The target is an S24 family peptidase from Kingella. Its binding site is a patch of strands and neighboring loops that mixes nonpolar, polar and charged side chains.

Target sequence: MDIDDFVFIPYYNVSLSAGYGSWVDNEHPTHALAFRLDWLQMFVSSQIEHLSVVKVSGDSMTGVLENNDTILVDHTQTEPRDSIYAIRLGNDVFVKRIQRLTNTRLQIISANTNYPPFEIDLNSTDTDFTVIGKVVWLGRLL

Starting binder, a nanobody: QVQLQESGGGLVQAGGSLRLSCAASGSTLGFTSMGWYRQAPGKQREFVAISSSERNRYAGSVKGRFTISRDNAKNTVYLQMNSLEPEDTAVYYCNVLLGLLSYWGQGTQVTVSA

In silico complex, binder last:
């Protein structure tokens, strides 16, 4: 087994939470996780340079994503569909389920029902909303 | 790593036009979003316009007057500002998102005189 069979996906120490997520401007990755290239391309994403490793923080996705879970985010998948995404609202970053209600209306859903869902209207003015990428893999320490 | 070069600011009379540019360098990967924010003296930085893979979005105060566009080959975002009003006077900042990383330019002054 050759070390060149592996790729190193950057790990970002960024808080992805339902509540007070924080986005740190000019933040750099703290380390990387190594994956076998062929496995990653076959099962996760053919565009590995667009992947990030992120730690989940908080409890808004409890039951699906737990605090301290490790996730891969695929930044090539930014079209909001019925799945789990990393999103930016203003200066805050969250991990949420998105349900597409219409071509322009999205429901943003926490798996933890103590957090009520809310809507984003993509045609509304003053909405500073961006889909950062789709959550495509989960690693969990038990 | 990513460096942003903003240009195109200046002094203009009300009703005039300016075109801002922001060239991003230091990455061969495409940016998730590129956008413009502004800050008037004594006020908080506010959203102006953003260009993402799906659509462009605008603050209500500029919709219909400002147009954001991108040249992905040059990693450059533009803001065409028409029908400028004194209330548009601010420092305009370029922001780009590369994956999880957010980068800000130094800002360019736009001054609209009555």
């Amino acid at each position: 087994m050759d070390i060149d069979d592996f790729v190193f996906i950057p790990y970002y120490n960024v808080s992805l939470s339902a509540g007070y997520g924080s986005w740190v401007d000019n933040e750099h990755p703290t380390h990387a996780l190594a994956f076998r290239l062929d496995w990653l391309q076959m099962f996760v994403s053919s565009q590995i340079e667009h992947l990030s490793v992120v730690k989940v923080s908080g409890d808004s996705m409890t039951g699906v994503l737990e605090n301290n879970d490790t996730i891969l985010v695929d930044h090539t998948q930014t079209e909001p569909r019925d799945s789990i995404y990393a999103i930016r609202l203003g200066n805050d970053v969250f991990v949420k389920r998105i349900q597409r209600l219409t071509n322009t209306r999205l429901q943003i859903i926490s798996a933890n029902t103590n957090y009520p869902p809310f809507e984003i209207d993509l045609n509304s003015t003053d909405t500073d909303f961006t889909v950062i990428g789709k959550v495509v893999w989960l690693g969990r320490l038990l | 790593q990513v460096q942003l070069q903003e240009s195109g600011g200046g002094l203009v009379q009300a009703g005039g036009s300016l075109r801002l540019s922001c060239a991003a360098s230091g990455s061969t990967l495409g940016f998730t979003s590129m956008g413009w924010y502004r800050q008037a003296p004594g006020k908080q930085r506010e959203f102006v316009a953003i260009s993402s893979s799906e659509r462009n979005r605008y603050a209500g105060s500029v919709k219909g007057r400002f147009t954001i566009s991108r040249d992905n080959a040059k990693n450059t975002v533009y803001l065409q500002m028409n029908s400028l009003e004194p209330e548009d006077t601010a420092v305009y900042y370029c922001n780009v998102l590369l994956g999880l990383l957010s980068y800000w330019g130094q800002g360019t002054q736009v001054t609209v005189s009555a």

Residues are numbered sequentially along each chain, not by an antibody scheme. All structures and binding outcomes here come from computation, and none has been measured. Each mutant is built on, and compared with, the best design so far, called the reference. Initially this is the starting nanobody.

## Mutant 1: G99A and S102N

In CDR3, G99 grazes target H75 and I132, while S102 rests on target W23 and shares a backbone hydrogen bond with N26. What do G99A and S102N do?

Result: Predicted affinity is lower, and both substitutions are dropped. The mutant cannot be placed reliably on the target, so contacts offer no explanation.

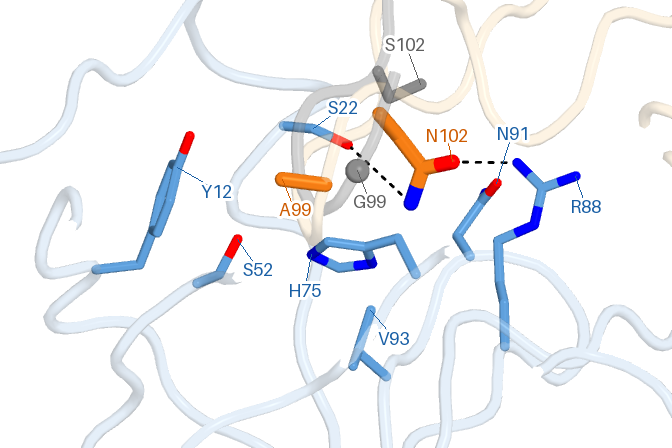
G99A and S102N near target Y12, H75 and R88, with old side chains gray, new ones orange and target residues blue. The close-ups each come from a single predicted structure, whose polar contacts are dashed; the text follows the consensus of the predictions, so the two can differ.

## Mutant 2: S33G and G99A

S33 in CDR1 lightly touches target T130, as G99 does target H75 and I132. How does S33G fare alongside G99A?

Result: The mutant is predicted to bind far worse, with no dependable pose, and is discarded. Both mutants containing G99A lose ground, which casts suspicion on alanine without isolating it.

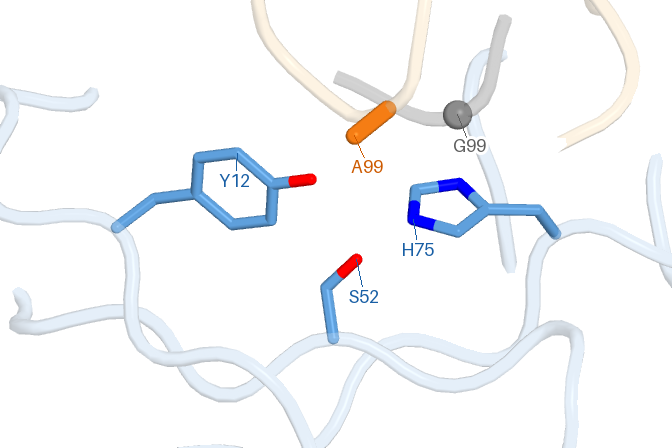
G99A with target Y12, S52 and H75.

## Mutant 3: T32S and Y103K

T32 in CDR1 brushes target T130 and V131, and Y103 in CDR3 brushes target N26. What follows from T32S and Y103K?

Result: Predicted affinity is lower, so the reference stays. The binding geometry is uncertain, and the faint original contacts do not explain the loss.

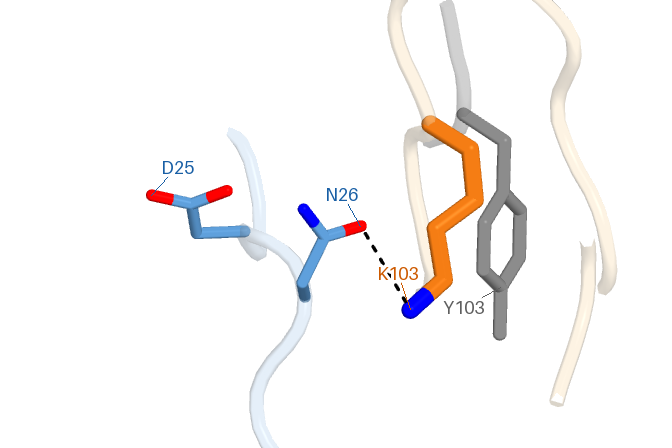
Y103K with target D25 and N26.

## Mutant 4: L29R and S33Y

Within CDR1, L29 lies against target E49 and H50, and S33 just reaches target T130. How do L29R and S33Y compare?

Result: Predicted affinity is about the same, and neither is kept. R29 retains only target E49, while Y33 covers target T78, T130 and V131 and hydrogen-bonds to the V131 backbone. Binder R55 trades target L122 and N123 for a salt bridge with E79, and binder F47 loses target D126. Gains and losses may cancel.

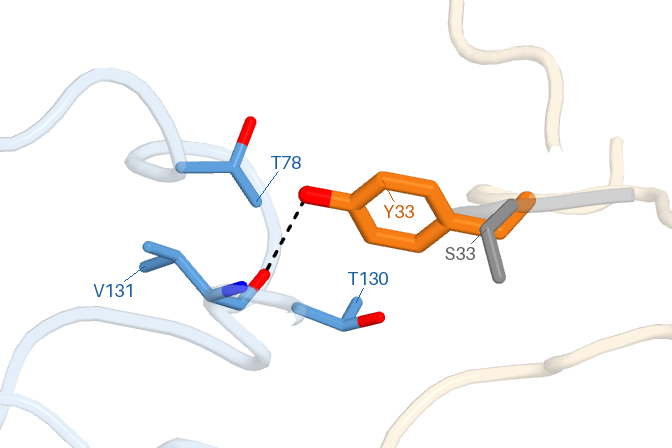
S33Y with target T78, T130 and V131.

## Mutant 5: L100K and S102T

L100 in CDR3 sits among target Y12, V54, H75 and I132, while S102 meets target W23 and N26. What is the effect of L100K with S102T?

Result: Predicted affinity is far lower, and the pair is set aside. No trustworthy pose emerges. Burying lysine's charge among largely nonpolar residues is a plausible cause, though S102T may contribute.

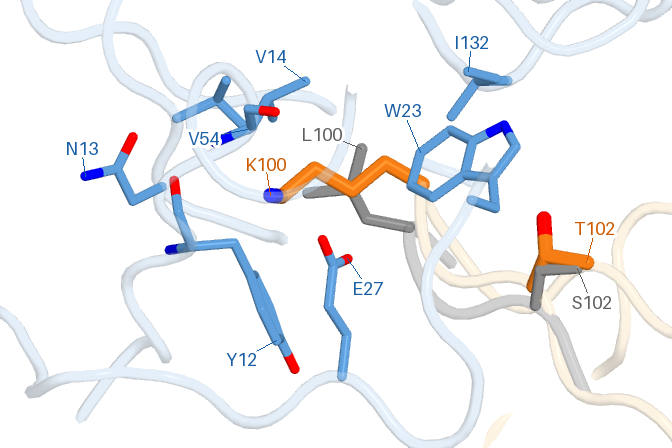
L100K and S102T with target Y12, W23, V54 and I132.

## Mutant 6: L97Y

L97 in CDR3 makes glancing contact with target R88, T130 and I132. What does L97Y do on its own?

Result: This mutant is predicted to bind far worse, so leucine stays. Its placement is unresolved, but the larger, rigid ring may crowd the interface or disturb the shape of CDR3.

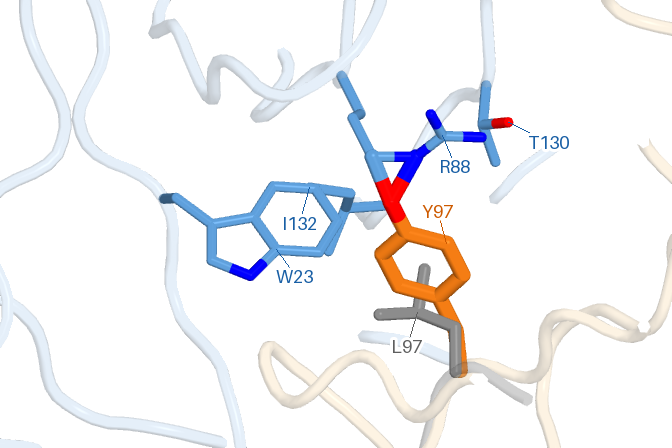
L97Y with target W23, R88, T130 and I132.

## Mutant 7: S33K and R57L

Binder S33 skims target T130, and R57 in CDR2 hydrogen-bonds to the backbone of target F129. What happens with S33K and R57L?

Result: Predicted affinity is much lower, no reliable complex emerges, and the reference stands. Leucine's side chain cannot form a hydrogen bond, which may matter, but its effect cannot be separated from that of S33K.

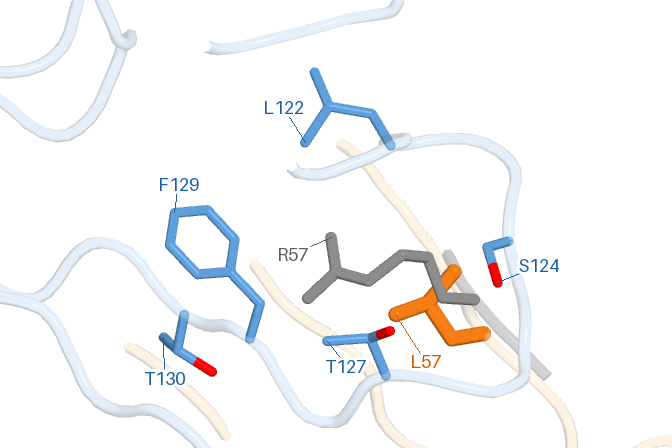
R57L with target L122, T127 and F129.

## Mutant 8: G99K

Binder G99 has no side chain and scarcely meets target H75 and I132. How does G99K affect binding?

Result: Predicted affinity is higher, and this mutant becomes the reference. K99 lies along target H50 and H75 and hydrogen-bonds to the E49 backbone. Binder Y37 gains a hydrogen bond to target R88, while binder W104 loses its packing against target D25. Lysine probably suits the spot because its long hydrocarbon stem can pack while its amine reaches a backbone carbonyl.

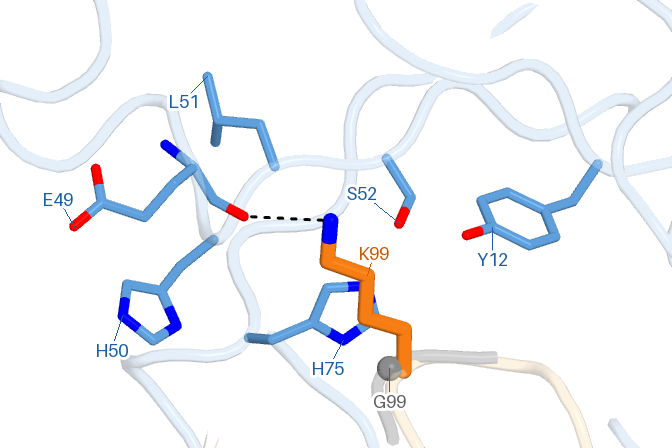
G99K with target E49, H50 and H75.

## Mutant 9: S52T

The binder's S52, in CDR2, has no lasting contact with the target. What comes of adding a methyl group through S52T?

Result: Predicted affinity is essentially unchanged, and the reference keeps serine. T52 also lacks a steady partner. Nearby binder E54 gains hydrogen bonds to target T78 and the E79 backbone, without evident benefit.

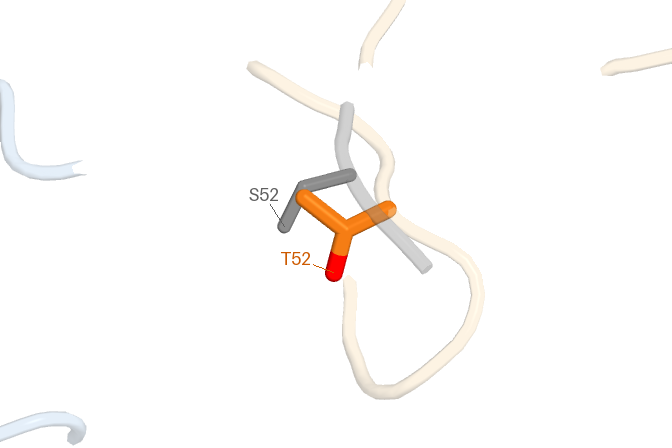
S52T, with no target residue close enough to draw.

## Mutant 10: L100F and S102E

Binder L100 contacts target Y12, V54, H75 and I132, and S102 now only grazes target N26 and R88. How does L100F fare with S102E?

Result: The mutant is predicted to bind about equally well and is not adopted. F100 keeps leucine's partners and adds target V14, S52, V73, A86 and V93. E102 rests on target W23 and forms a salt bridge with R88. The cost of stripping water from glutamate may offset the extra packing, although the contacts do not establish this.

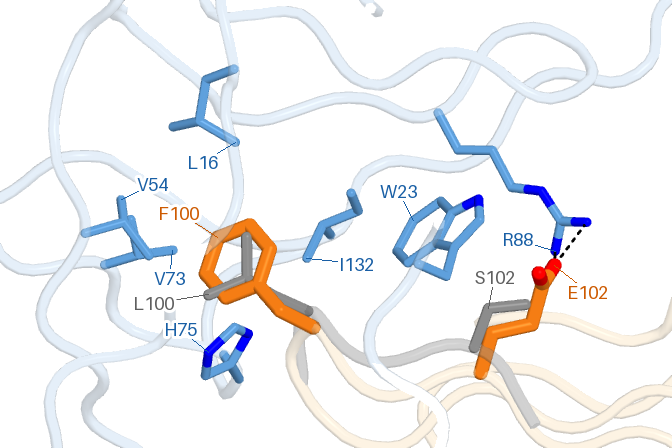
L100F and S102E with target W23, V54, V73, R88 and I132.

## Mutant 11: R57S and L100F

Binder R57 now leans on target L122 and T127 and hydrogen-bonds to the T127 backbone. L100 still meets target Y12, V54, H75 and I132. What do R57S and L100F do together?

Result: This mutant is predicted to bind better, and both substitutions join G99K in the reference. S57 hydrogen-bonds to the backbone of target L122, and F100 again extends to target V14, S52, V73, A86 and V93. Binder F47 gains target T127, and K99 gains target Y12. The ring plausibly fills a nonpolar pocket more fully while serine fits easily beside the target loop, but neither substitution is tested alone.

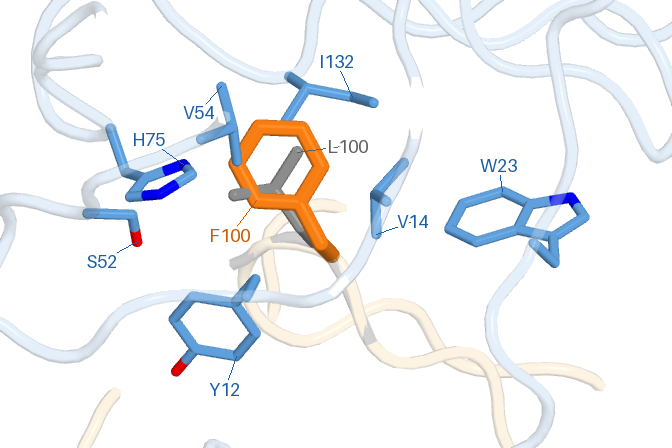
L100F with target Y12, V14, V54, H75 and I132.

## Mutant 12: S53Q and K99Y

S53 in CDR2 hydrogen-bonds to target T78. K99 touches target Y12, H50 and H75 and bonds to the E49 backbone. What changes with S53Q and K99Y?

Result: Predicted affinity is lower, and neither is retained. Q53 finds no stable partner. Y99 hydrogen-bonds to target H50 and stays against H75, but gives up Y12 and E49. Lost contacts at either position could account for the decline.

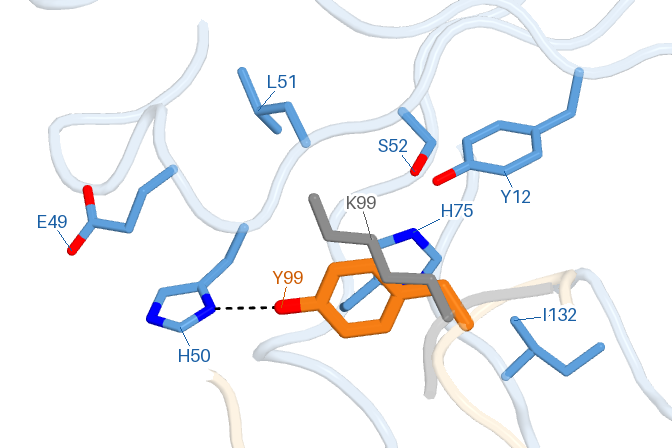
K99Y with target Y12, E49, H50 and H75.

## Mutant 13: I50H and Y103F

I50 in CDR2 has marginal contact with target R88, D128 and T130, as Y103 does with target H28. How do I50H and Y103F perform?

Result: The mutant is predicted to bind worse, so the reference holds. The new histidine hydrogen-bonds to the backbone of target F129, F103 has no persistent contact, and binder F47 loses target T127. The added bond may not repay the cost of enclosing a polar ring, though Y103F could also matter.

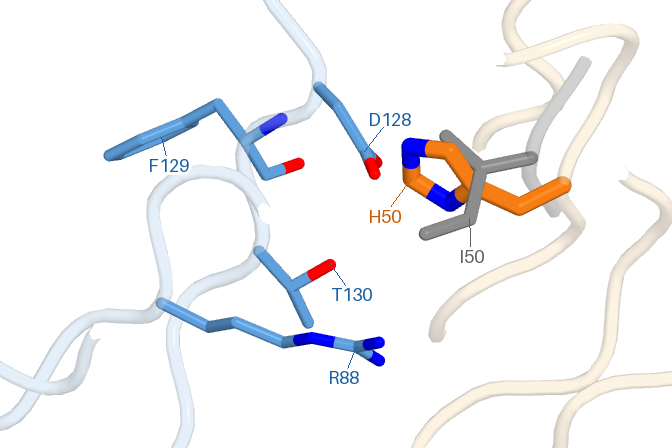
I50H with target R88, D128, F129 and T130.

## Mutant 14: F100R and Y103A

Binder F100 occupies the pocket that includes target V54, V73, A86 and I132, while Y103 brushes target H28. What do F100R and Y103A bring?

Result: Predicted affinity is far lower, with no credible pose, and both are dropped. As with L100K, a charge in the nonpolar pocket is the likely problem, though again a second substitution is present.

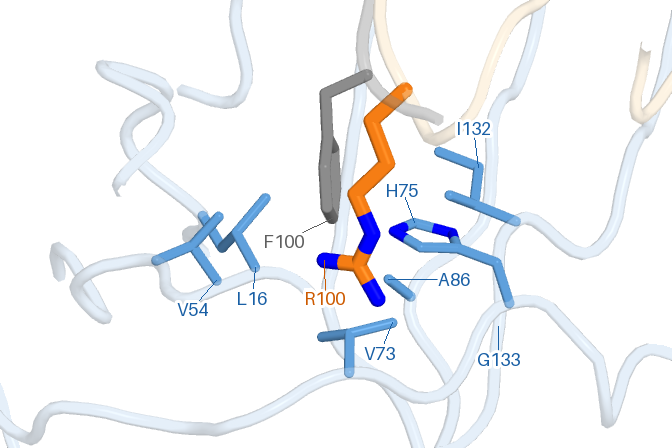
F100R, overlaid on the reference pose, with target V54, V73, A86 and I132.

## Mutant 15: S57Y and S102H

Binder S57 hydrogen-bonds to the backbone of target L122, and S102 just reaches target R88. What is the effect of introducing rings through S57Y and S102H?

Result: This mutant is predicted to bind worse and is not kept. Y57 lies against target L122 without the hydrogen bond. H102 contacts target Y20 and R88, and its backbone bonds to N26. Binder R45 gains target W23, but binder Y37 loses its packing against target D128. The losses along the target's L122–D128 loop may outweigh the gains.

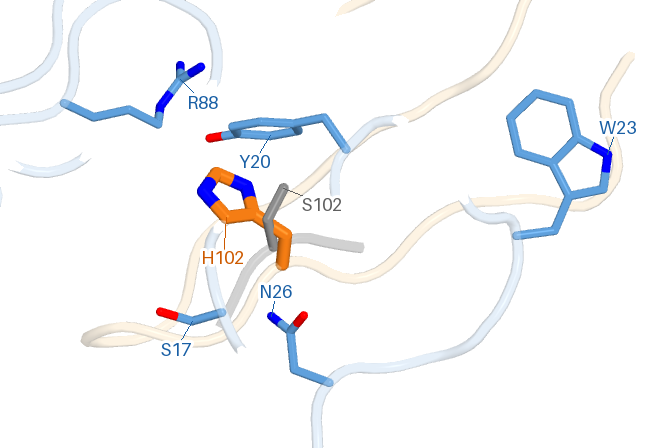
S102H with target Y20, W23, N26 and R88.

## Mutant 16: F100Y and L101V

Binder F100 sits in the pocket around target V14, V93 and I132, and neighboring L101 rests on target Y12 and E27. How do F100Y and L101V compare?

Result: Predicted affinity is much lower, the pose is uncertain, and the reference remains. Tyrosine may bury a hydroxyl with no partner, or the shorter, branched valine may weaken the adjacent packing.

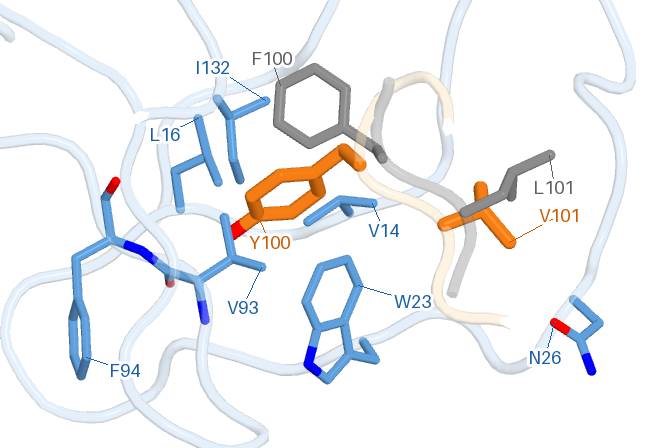
F100Y and L101V, overlaid on the reference pose, with target V14, W23, V93 and I132.

## Mutant 17: T32I and S52T

Binder T32 lightly touches target T78, T130, V131 and I132, while binder S52 has no regular partner. What happens with T32I and S52T?

Result: Predicted affinity is higher, and both enter the reference. I32 nestles against target H75 and I132, while T52 only grazes target T130. New hydrogen bonds link binder Q1 to target H28, binder R55 to the target F129 backbone, and K99 to the target L51 backbone. Binder S53 loses its bond to target T78. Since S52T alone is neutral in an earlier reference, isoleucine's nonpolar packing is the likelier cause, though the two may cooperate.

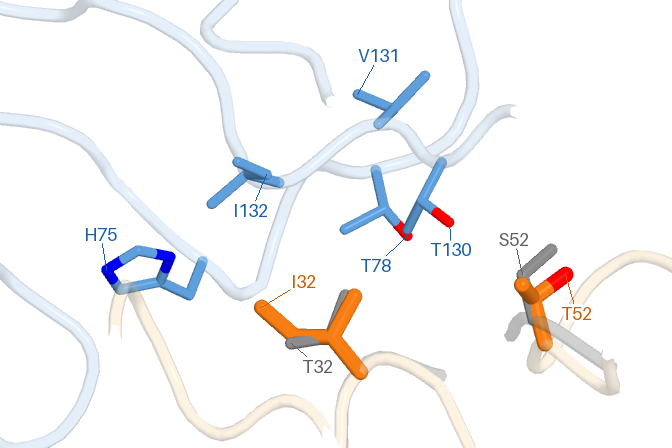
T32I and S52T with target H75, T78, T130 and I132.

## Mutant 18: S53V and S102G

Binder S53 now only skims target T78, and S102 skims target D25 and N26. What follows from S53V and S102G?

Result: Predicted affinity is about level, and the reference is unchanged. V53 makes no steady contact, and G102 faintly touches target W23 and D25. Neither serine appears to contribute much in this reference.

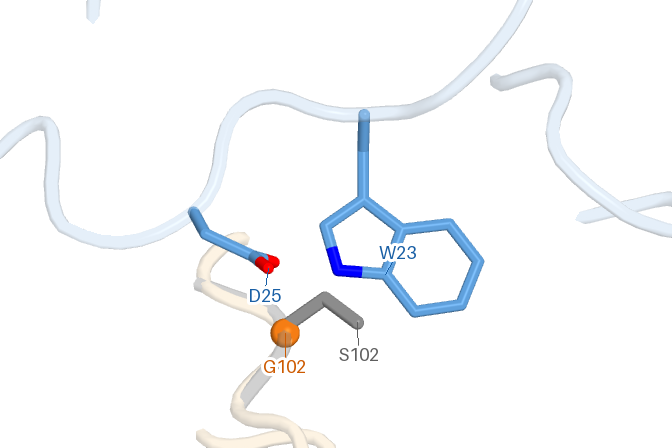
S102G with target W23 and D25.

## What the target favors

The best design is mutant 17, which carries T32I, S52T, R57S, G99K and L100F. It is predicted to bind far better than the starting nanobody, and its interface is modelled with confidence.

Final sequence: QVQLQESGGGLVQAGGSLRLSCAASGSTLGFISMGWYRQAPGKQREFVAISTSERNSYAGSVKGRFTISRDNAKNTVYLQMNSLEPEDTAVYYCNVLLKFLSYWGQGTQVTVSA

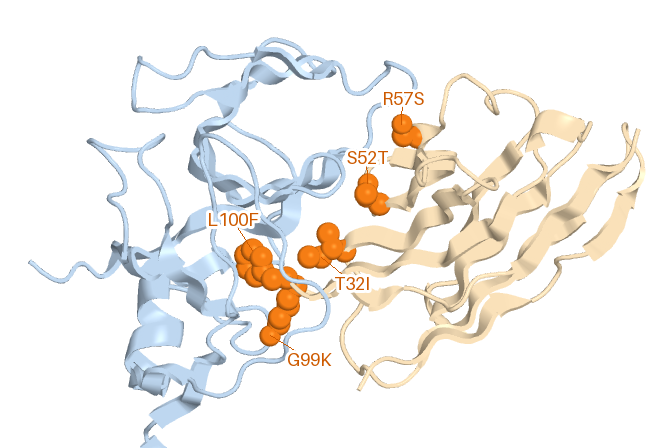
The whole final complex, with the target pale blue, the binder pale orange and side chains that differ from the start as orange spheres.

The predictions favor an interface centered on CDR3. Binder position 100 suits a nonpolar side chain, with phenylalanine reaching more of the pocket than leucine does. Lysine at 99, the only substitution that raises predicted affinity by itself, combines packing with hydrogen bonds to the backbone of target E49 and L51. Isoleucine at 32 and leucine at 101 add nonpolar contact around the pocket's rim.

A second patch holds the target's L122–F129 stretch. There the favored design packs with binder Y37, F47, R55 and K63 and makes hydrogen bonds through Y37, R55, a small polar serine at 57, and the backbones of Y58 and G60.

The predictions argue against tyrosine at binder position 97. Less directly, because these substitutions come in pairs, they also disfavor a positive charge or a hydroxyl at 100, alanine or tyrosine at 99, and leucine or tyrosine at 57. Extra contacts alone do not ensure higher predicted affinity: the favored pattern is nonpolar side chains in and beside the pocket, with polar groups placed where they can reach the target's backbone.